# Side-chain requirements for a nanobody against a DUF4440 domain-containing protein

The site considered here, on a DUF4440 domain-containing protein from Bacillales, poses a problem of mixed chemistry. It is rich in tyrosines, whose rings favor nonpolar neighbors while their hydroxyl groups need water or hydrogen-bond partners. Aliphatic, polar and charged residues lie among them, so a binder must balance the benefit of covering hydrophobic surface against the cost of stripping water from polar groups.

Target sequence: MNYEEALKKYIEATNTHDFNNVKKVLHDKAIYWFTNKTCTSISDIQNYFENAWKLIKEEVYTAKDIQWISTDQNSATCIYTYHYEGYYNGKLVSGNGRATNIFIKTNNNEWKLIHEHLSSLA

Starting nanobody (VHH) sequence: QLQLVESGGGLVQAGGSLRLSCTASGSADIMGWFRQGPGKEREFVASILVSDGSTYYVDSVKGRFTISRDNAKNTLYLQMNSLKSEDTAVYYCAALNLTGLSEWDHWGKGTRVTVSS

Predicted starting complex, target first:
Amino acid sequence: MNYEEALKKYIEATNTHDFNNVKKVLHDKAIYWFTNKTCTSISDIQNYFENAWKLIKEEVYTAKDIQWISTDQNSATCIYTYHYEGYYNGKLVSGNGRATNIFIKTNNNEWKLIHEHLSSLA
Amino acid sequence: QLQLVESGGGLVQAGGSLRLSCTASGSADIMGWFRQGPGKEREFVASILVSDGSTYYVDSVKGRFTISRDNAKNTLYLQMNSLKSEDTAVYYCAALNLTGLSEWDHWGKGTRVTVSS
Repeated sequence: MNYEEALKKYIEATNTHDFNNVKKVLHDKAIYWFTNKTCTSISDIQNYFENAWKLIKEEVYTAKDIQWISTDQNSATCIYTYHYEGYYNGKLVSGNGRATNIFIKTNNNEWKLIHEHLSSLA
Repeated sequence: QLQLVESGGGLVQAGGSLRLSCTASGSADIMGWFRQGPGKEREFVASILVSDGSTYYVDSVKGRFTISRDNAKNTLYLQMNSLKSEDTAVYYCAALNLTGLSEWDHWGKGTRVTVSS
């Protein structure tokens, strides 16, 4: 089952702070949802990551308590608690919340992230 | 929605002082001030970490400007002393939360400061 590996690769790519690595794991039609923002294109998603990495230096993003809530041969959906920490003007800061990720298997037998929804813990 | 409302702008002579206020309708993890001078891009001025009160300033205002916050009133202040003509700008209150989005995503409408010589 490659979808568990796909999530690991996505988290690993995020932590390189290089969007070329993240792009390799994204489906071309990926959509991200945040409380006050929607990213509907790869360009929108790139801006989100690069702005975040500019603001919070040396960011480390992790996923805890991962649950695969729906899986079949061509799709997989997980939820988890995300945590990140990094530096704002040299001061260690951290954040956390909830994530939903949807992966689909492409015609190339590659698992790609097609949806991410981030929200607060409560 | 987090709402930010600035006040305290006006006309002041060079060397003078002015205090800006920004009232927030909800919580934020980092609050700050940006400014946009005539014909210039918006630039960072100062910020404060709400959790421990740590402050950060752009070099051009260090020693002259002081950012502070009254937690009880949920109000951010910028005390501006020894004002120079270069400080003439629209000043914006800004905020961000470290949950979800890591970007300055809440902005006030701005308050104008004009420093005359």

All structures and changes in binding were computed, with none determined by experiment. Residues are numbered sequentially along each chain, without an antibody numbering scheme. Every mutation was made in the nanobody, and each design was built on and compared with the best so far, termed the reference.

## 1. Ser54→Ala

Ser54 of the starting nanobody lay at the edge of the interface, grazing target Lys91. Mutation to alanine left predicted affinity essentially unchanged. Ala54 had no persistent partner, and binder Leu49 lost its contact with target Val93. The serine hydroxyl apparently contributed little, and the starting sequence remained the reference.

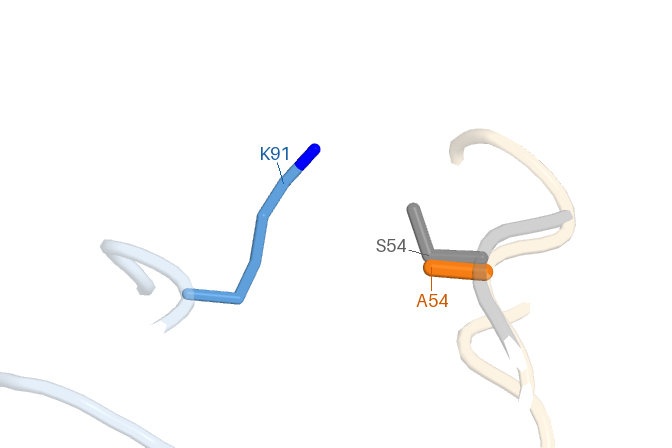
Ser54→Ala beside target Lys91, with the old side chain in gray, the new one in orange and the target in blue. Dashes in these pictures mark polar contacts in a single prediction; the text goes by what most predictions agree on, which may be fewer bonds.

## 2. Leu98→Asp

Leu98, here replaced by aspartate, rested against target Val93 and formed a backbone hydrogen bond to target Tyr84. Predicted affinity decreased sharply. No reliable binding geometry emerged, so new contacts could not be assigned. A plausible cause was the cost of placing a carboxylate against a nonpolar surface that could not compensate for its lost hydration.

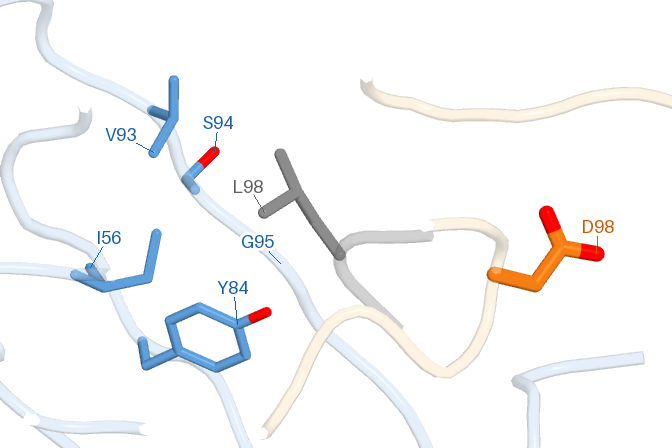
Leu98→Asp, superimposed on the earlier pose, near target Ile56, Tyr84 and Val93.

## 3. Thr99→Asp and Leu101→Arg

This design placed aspartate at Thr99, which only brushed target Tyr82, Tyr84 and Asn96, and arginine at Leu101, which contacted target Phe34, Lys37 and Tyr48. The modelled interface improved, and both mutations entered the reference.

Asp99 formed a hydrogen bond to target Thr35 and a backbone hydrogen bond to Tyr82. Arg101 occupied a target pocket lined by Thr14, Phe34, Phe49, Tyr61 and Leu118, making a hydrogen bond to Tyr10, a backbone hydrogen bond to Tyr48 and a salt bridge with Glu116. Its long chain and charged tip appeared to suit a largely hydrophobic cavity containing an acid. Some contacts were lost, including the salt bridge from binder Glu103 to target Lys37, and the net gain could not be assigned to either mutation alone.

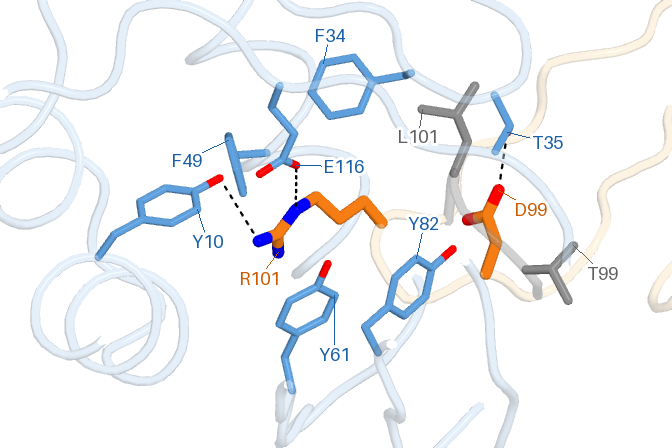
Thr99→Asp and Leu101→Arg among target Tyr10, Phe34, Thr35, Tyr82 and Glu116, with the old binder superimposed on the new pose.

## 4. Leu96→Val

Leu96, which lay against Leu55 in a target helix, was shortened to valine. The calculation favored this mutation, and it was carried forward. Val96 preserved the contact, while hydrogen bonds appeared from binder Asp105 to target Tyr48 and from binder His106 to target Asn36. The smaller, β-branched residue may have acted indirectly, by adjusting how the following loop settled.

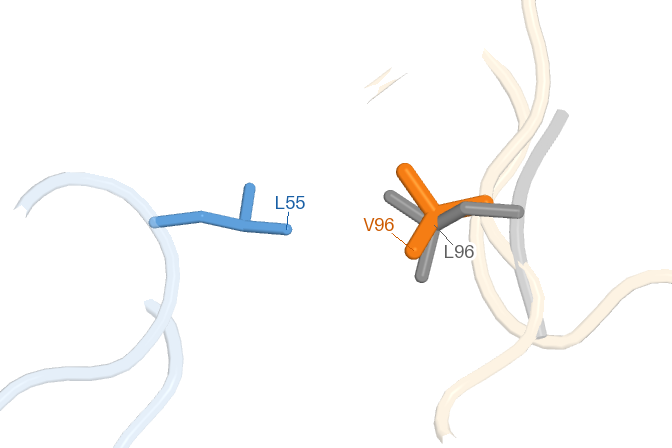
Leu96→Val next to target Leu55.

## 5. Ser102→Pro

Proline replaced Ser102, then in only marginal contact with target Ala52 and Leu55. The calculation showed no clear preference, and serine was retained. Pro102 lay against target Ile56 and Tyr84, but binder Leu98 lost contact with that isoleucine and binder Asp99 lost its backbone bond to target Tyr82. The gains and losses probably offset one another.

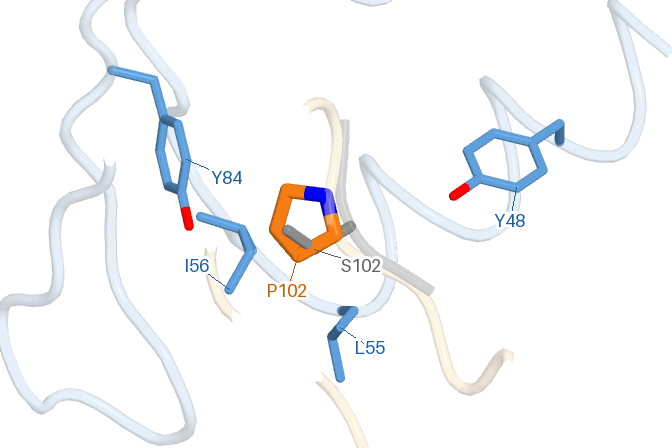
Ser102→Pro with target Tyr48, Leu55, Ile56 and Tyr84.

## 6. Gly100→Arg

Gly100, which sat loosely beside target Tyr82, Tyr84 and Leu118, was mutated to arginine. Predicted affinity decreased. Arg100 made only glancing contacts, and its neighbor Arg101 lost its hydrogen bonds to target Tyr10 and Tyr48 along with its packing against Thr14. The added bulk seemed to disturb the pocket residue while offering little in return.

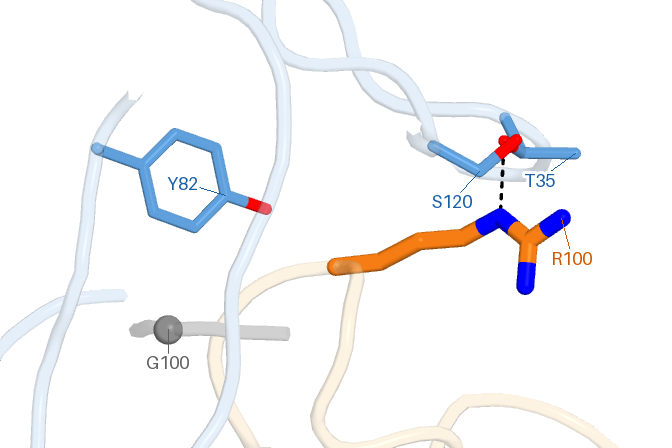
Gly100→Arg near target Thr35, Tyr82 and Ser120, with the old binder superimposed on the new pose.

## 7. Gly100→Ala

The same lightly engaged glycine was next changed to alanine. Predicted affinity stayed about level, so the reference kept glycine. Ala100 nestled against target Tyr61, Tyr82 and Tyr84, whereas the hydrogen bonds from binder Asp105 and His106 disappeared. There was evidently room for a methyl group, though filling it brought no net benefit.

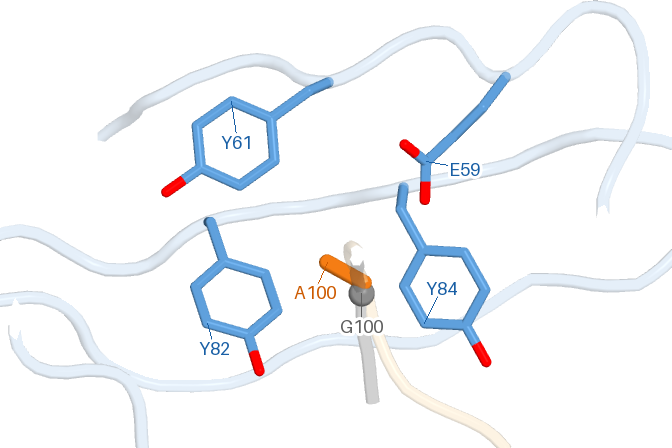
Gly100→Ala among target Glu59, Tyr61, Tyr82 and Tyr84.

## 8. Arg101→Gly

Mutation to glycine removed the Arg101 side chain, which spanned the target pocket and reached Tyr10 and Glu116. The modelled interface deteriorated severely. Gly101 merely skimmed target Tyr48, Tyr82 and Tyr84, and binder Asp105 lost its contacts with target Asn36 and Tyr48. The vacated pocket was the likeliest cause, perhaps compounded by greater loop flexibility.

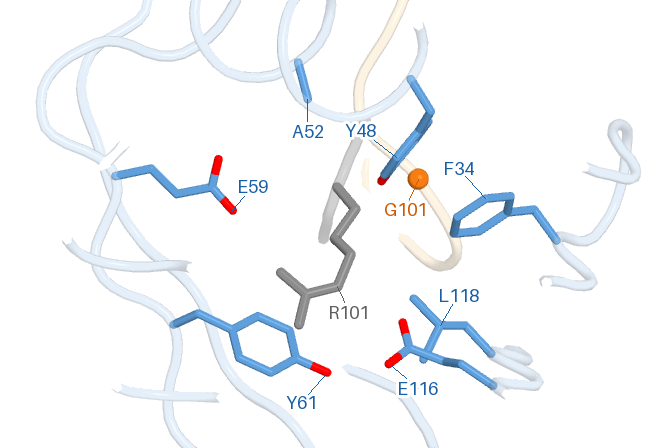
Arg101→Gly with target Phe34, Tyr48, Tyr61, Glu116 and Leu118.

## 9. Ser47→Gly

Ser47, a hydrogen-bond partner of target Tyr88, was reduced to glycine. This design was disfavored by the calculation. Gly47 scarcely reached the tyrosine, and new packing of binder Leu49 against that ring did not compensate. The result suggested that a small, well-placed hydroxyl mattered even outside the main binding loop.

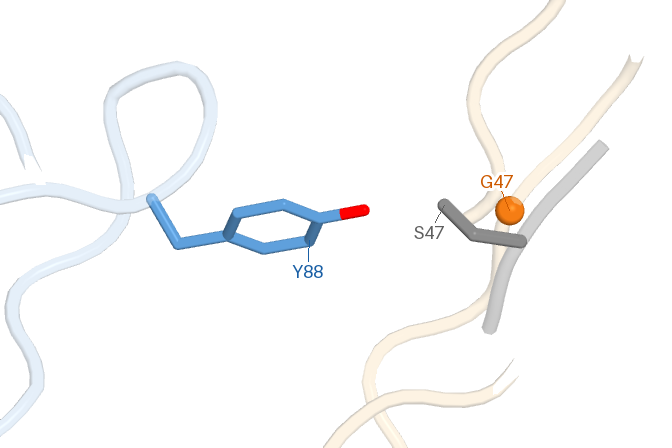
Ser47→Gly beside target Tyr88.

## 10. Asp99→His and Gly100→Ile

Histidine replaced Asp99, which bonded to target Thr35 and Tyr82, and isoleucine replaced Gly100, which bordered target Tyr82, Tyr84 and Leu118. Together they were expected to reduce affinity. His99 touched Thr35 without a hydrogen bond, while Ile100 packed broadly against target Glu59, Tyr61, Tyr82, Tyr84 and Leu118. Binder Arg101, however, lost its interactions with target Tyr10 and Leu118. Crowding beside the pocket may have outweighed the added packing, although the mutations were not separated.

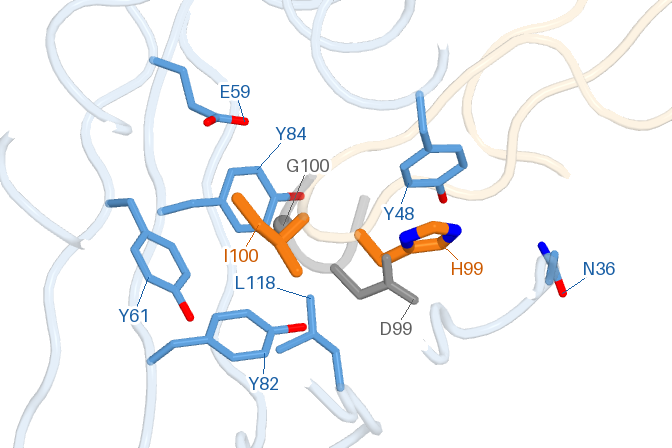
Asp99→His and Gly100→Ile near target Glu59, Tyr61, Tyr82, Tyr84 and Leu118.

## 11. Tyr56→Thr

Binder Tyr56, which leaned on target Tyr88 and Asn89, was exchanged for threonine. The modelled interface deteriorated. Thr56 retained contact with Asn89 and gained a hydrogen bond to it, but no longer reached Tyr88. The new polar bond was probably worth less than the lost packing between aromatic rings.

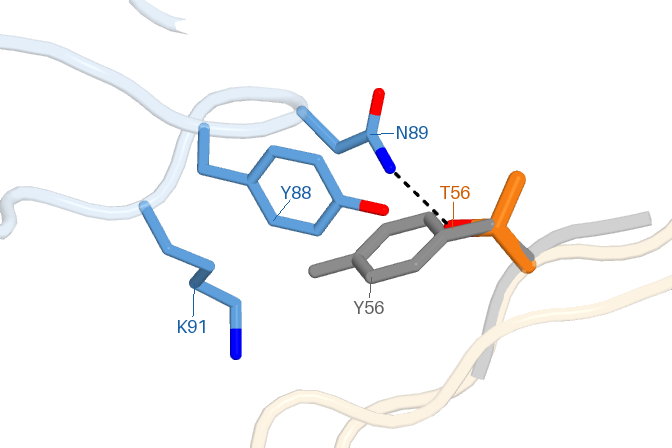
Tyr56→Thr with target Tyr88, Asn89 and Lys91.

## 12. Leu49→Tyr and Arg101→Phe

Binder Leu49, in contact with target Lys91 and Val93, became tyrosine, and the pocket-filling Arg101 became phenylalanine. Predicted affinity was little altered, and neither mutation was adopted. Tyr49 kept the same partners. Phe101 fitted against target Thr14, Phe34, Tyr48, Phe49, Tyr61 and Leu118, without the bonds to Tyr10 and Glu116. Aromatic packing thus appeared able to substitute for arginine's polar interactions, although compensation by Tyr49 could not be excluded.

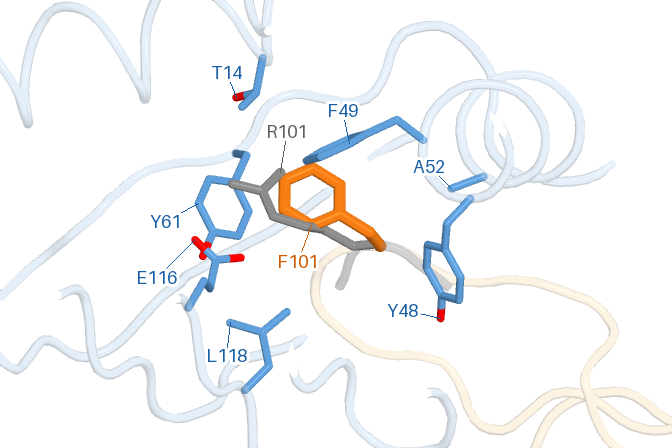
Arg101→Phe among target Thr14, Tyr48, Phe49, Tyr61, Glu116 and Leu118.

## 13. Glu103→Val

Valine was introduced at Glu103, which lay along a target helix at Tyr48 and Asn51. Predicted affinity increased, and this design became the reference. Val103 kept both contacts and added target Ala52. Binder Asp105 gained a backbone hydrogen bond to target Asn36, although the hydrogen bonds acquired in design 4 were lost. A compact nonpolar group probably matched this helical face better than a flexible, strongly hydrated carboxylate.

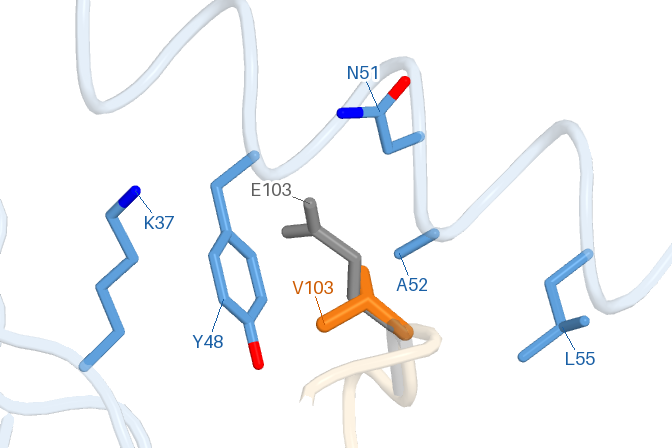
Glu103→Val beside target Tyr48, Asn51 and Ala52.

## 14. Val103→Gln

Val103, now seated against target Tyr48, Asn51 and Ala52, was mutated to glutamine. The calculation disfavored the change. Gln103 lost the Ala52 contact, and the hydrogen bonds from binder Ser102 to target Tyr84 and from binder Asp105 to target Asn36 disappeared. Since glutamine resembles an uncharged glutamate, valine's advantage seemed to involve shape and hydrophobicity beyond the removal of charge.

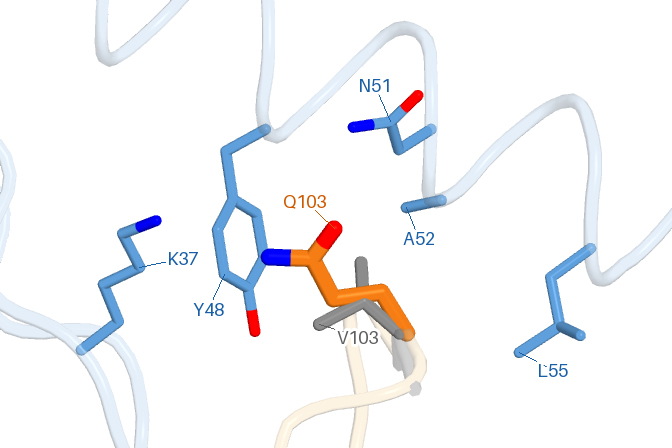
Val103→Gln beside target Tyr48, Asn51 and Ala52.

## 15. Arg101→Asn

Asparagine replaced Arg101, which extended past the target's pocket aromatics to Glu116. A decrease in predicted affinity followed. Asn101 formed hydrogen bonds to target Thr35 and Tyr48 and a backbone bond to Tyr84, while binder Asp99 lost its hold on Thr35. The short amide was presumably unable to fill the cavity, and its alternative bonds did not make up the difference.

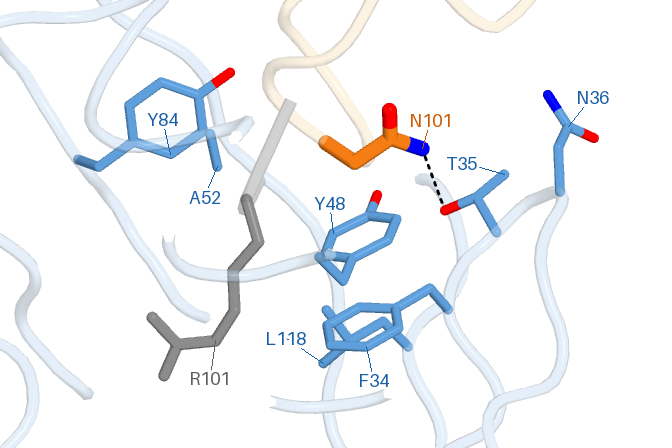
Arg101→Asn with target Phe34, Thr35, Tyr48 and Tyr84.

## 16. Asp99→Thr and Gly100→Arg

Asp99, bonded to target Thr35 and through its backbone to Tyr82 and Tyr84, became threonine, while Gly100, with its faint contacts to those tyrosines, became arginine. The pair was strongly disfavored by the calculation. Thr99 kept only the backbone bond to Tyr84. Arg100 took over target Tyr10, Tyr61 and Glu116 from binder Arg101. The arginines appeared to compete for the pocket, though the loss of aspartate may also have contributed.

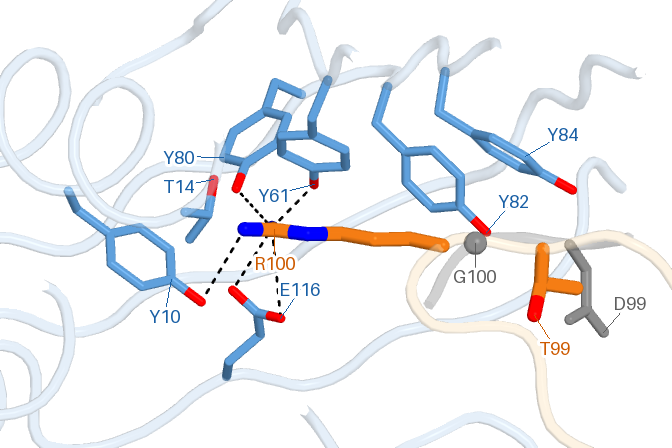
Asp99→Thr and Gly100→Arg near target Tyr10, Tyr61, Tyr82, Tyr84 and Glu116.

## 17. Asp99→Ile and Ser102→Met

Isoleucine replaced Asp99, the partner of target Thr35, and methionine replaced Ser102, which hydrogen-bonded to target Tyr84. These mutations were expected to reduce affinity greatly. Ile99 left Thr35 for target Ser120, and Met102 traded the hydrogen bond for packing against target Ile56, Tyr84 and Val93. Binder Leu98 lost contact with Val93, and binder Arg101 lost its bonds to target Tyr10 and Tyr48. Either hydrophobic replacement, or both, may have pushed the loop out of position.

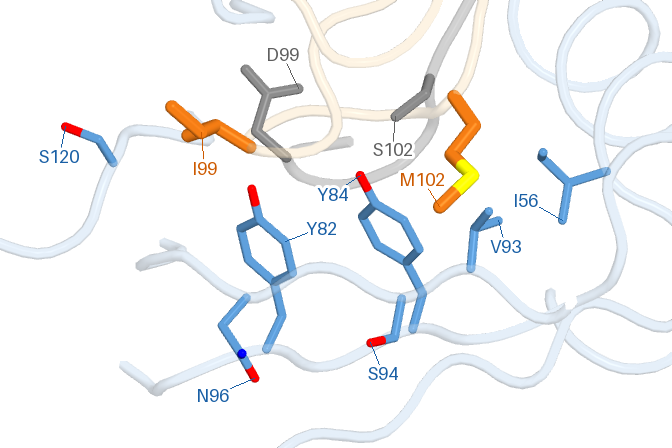
Asp99→Ile and Ser102→Met with target Ile56, Tyr82, Tyr84, Val93 and Ser120.

## 18. Asp99→Ser

Asp99, with its bonds to target Thr35, Tyr82 and Tyr84, was mutated alone to serine. Predicted affinity was practically unaffected, and the reference stood. Ser99 made only light contacts, but new backbone hydrogen bonds joined binder Gly100 to target Tyr82 and binder Arg101 to target Glu59. The carboxylate therefore seemed dispensable when a small polar residue let the loop find other bonds.

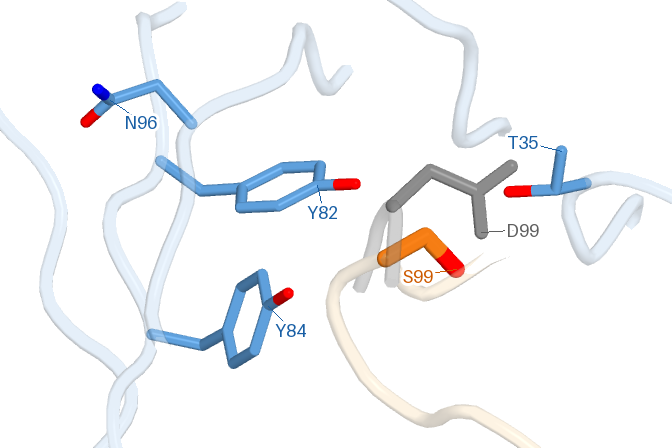
Asp99→Ser with target Thr35, Tyr82, Tyr84 and Asn96.

## The final design and the preferences of the site

Design 13 was the best overall, carrying Leu96→Val, Thr99→Asp, Leu101→Arg and Glu103→Val. The calculation favored it strongly over the starting nanobody, and its interface was modelled with confidence.

Final sequence: QLQLVESGGGLVQAGGSLRLSCTASGSADIMGWFRQGPGKEREFVASILVSDGSTYYVDSVKGRFTISRDNAKNTLYLQMNSLKSEDTAVYYCAAVNLDGRSVWDHWGKGTRVTVSS

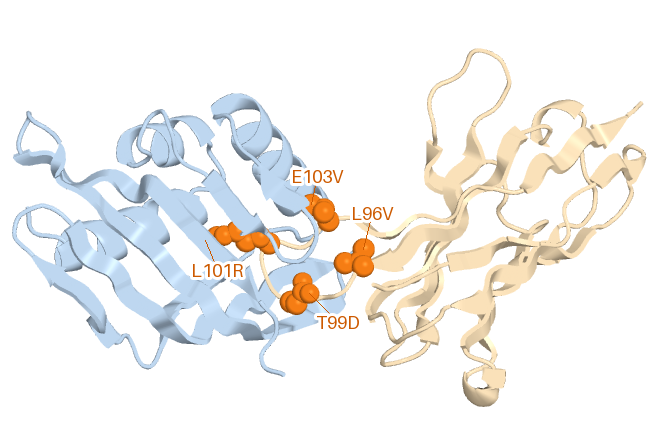
The final complex, with the target in pale blue, the nanobody in pale orange and the mutated side chains as orange spheres.

The predictions favored a large side chain at binder position 101 to fill the target pocket around Phe34, Phe49, Tyr61 and Leu118. Arginine also reached target Glu116, while phenylalanine appeared a possible alternative. Around this anchor, they favored leucine at binder position 98 against target Val93, and compact valines at 96 and 103 against the helical surface from Tyr48 to Leu55. Small residues suited the intervening loop positions: aspartate or serine at 99, glycine or alanine at 100, and serine or proline at 102. At a second patch, target Tyr88 was best served by a hydroxyl at binder position 47 and an aromatic ring at 56.

The predictions argued against aspartate at 98, a short residue at 101, long polar side chains at 103, and trimming either of those partners of Tyr88. Every design with a bulky residue at 100 was also disfavored, as were the paired mutations that placed histidine, threonine or isoleucine at 99. Added contacts brought no predicted benefit when they came at the expense of the anchor's fit in its pocket.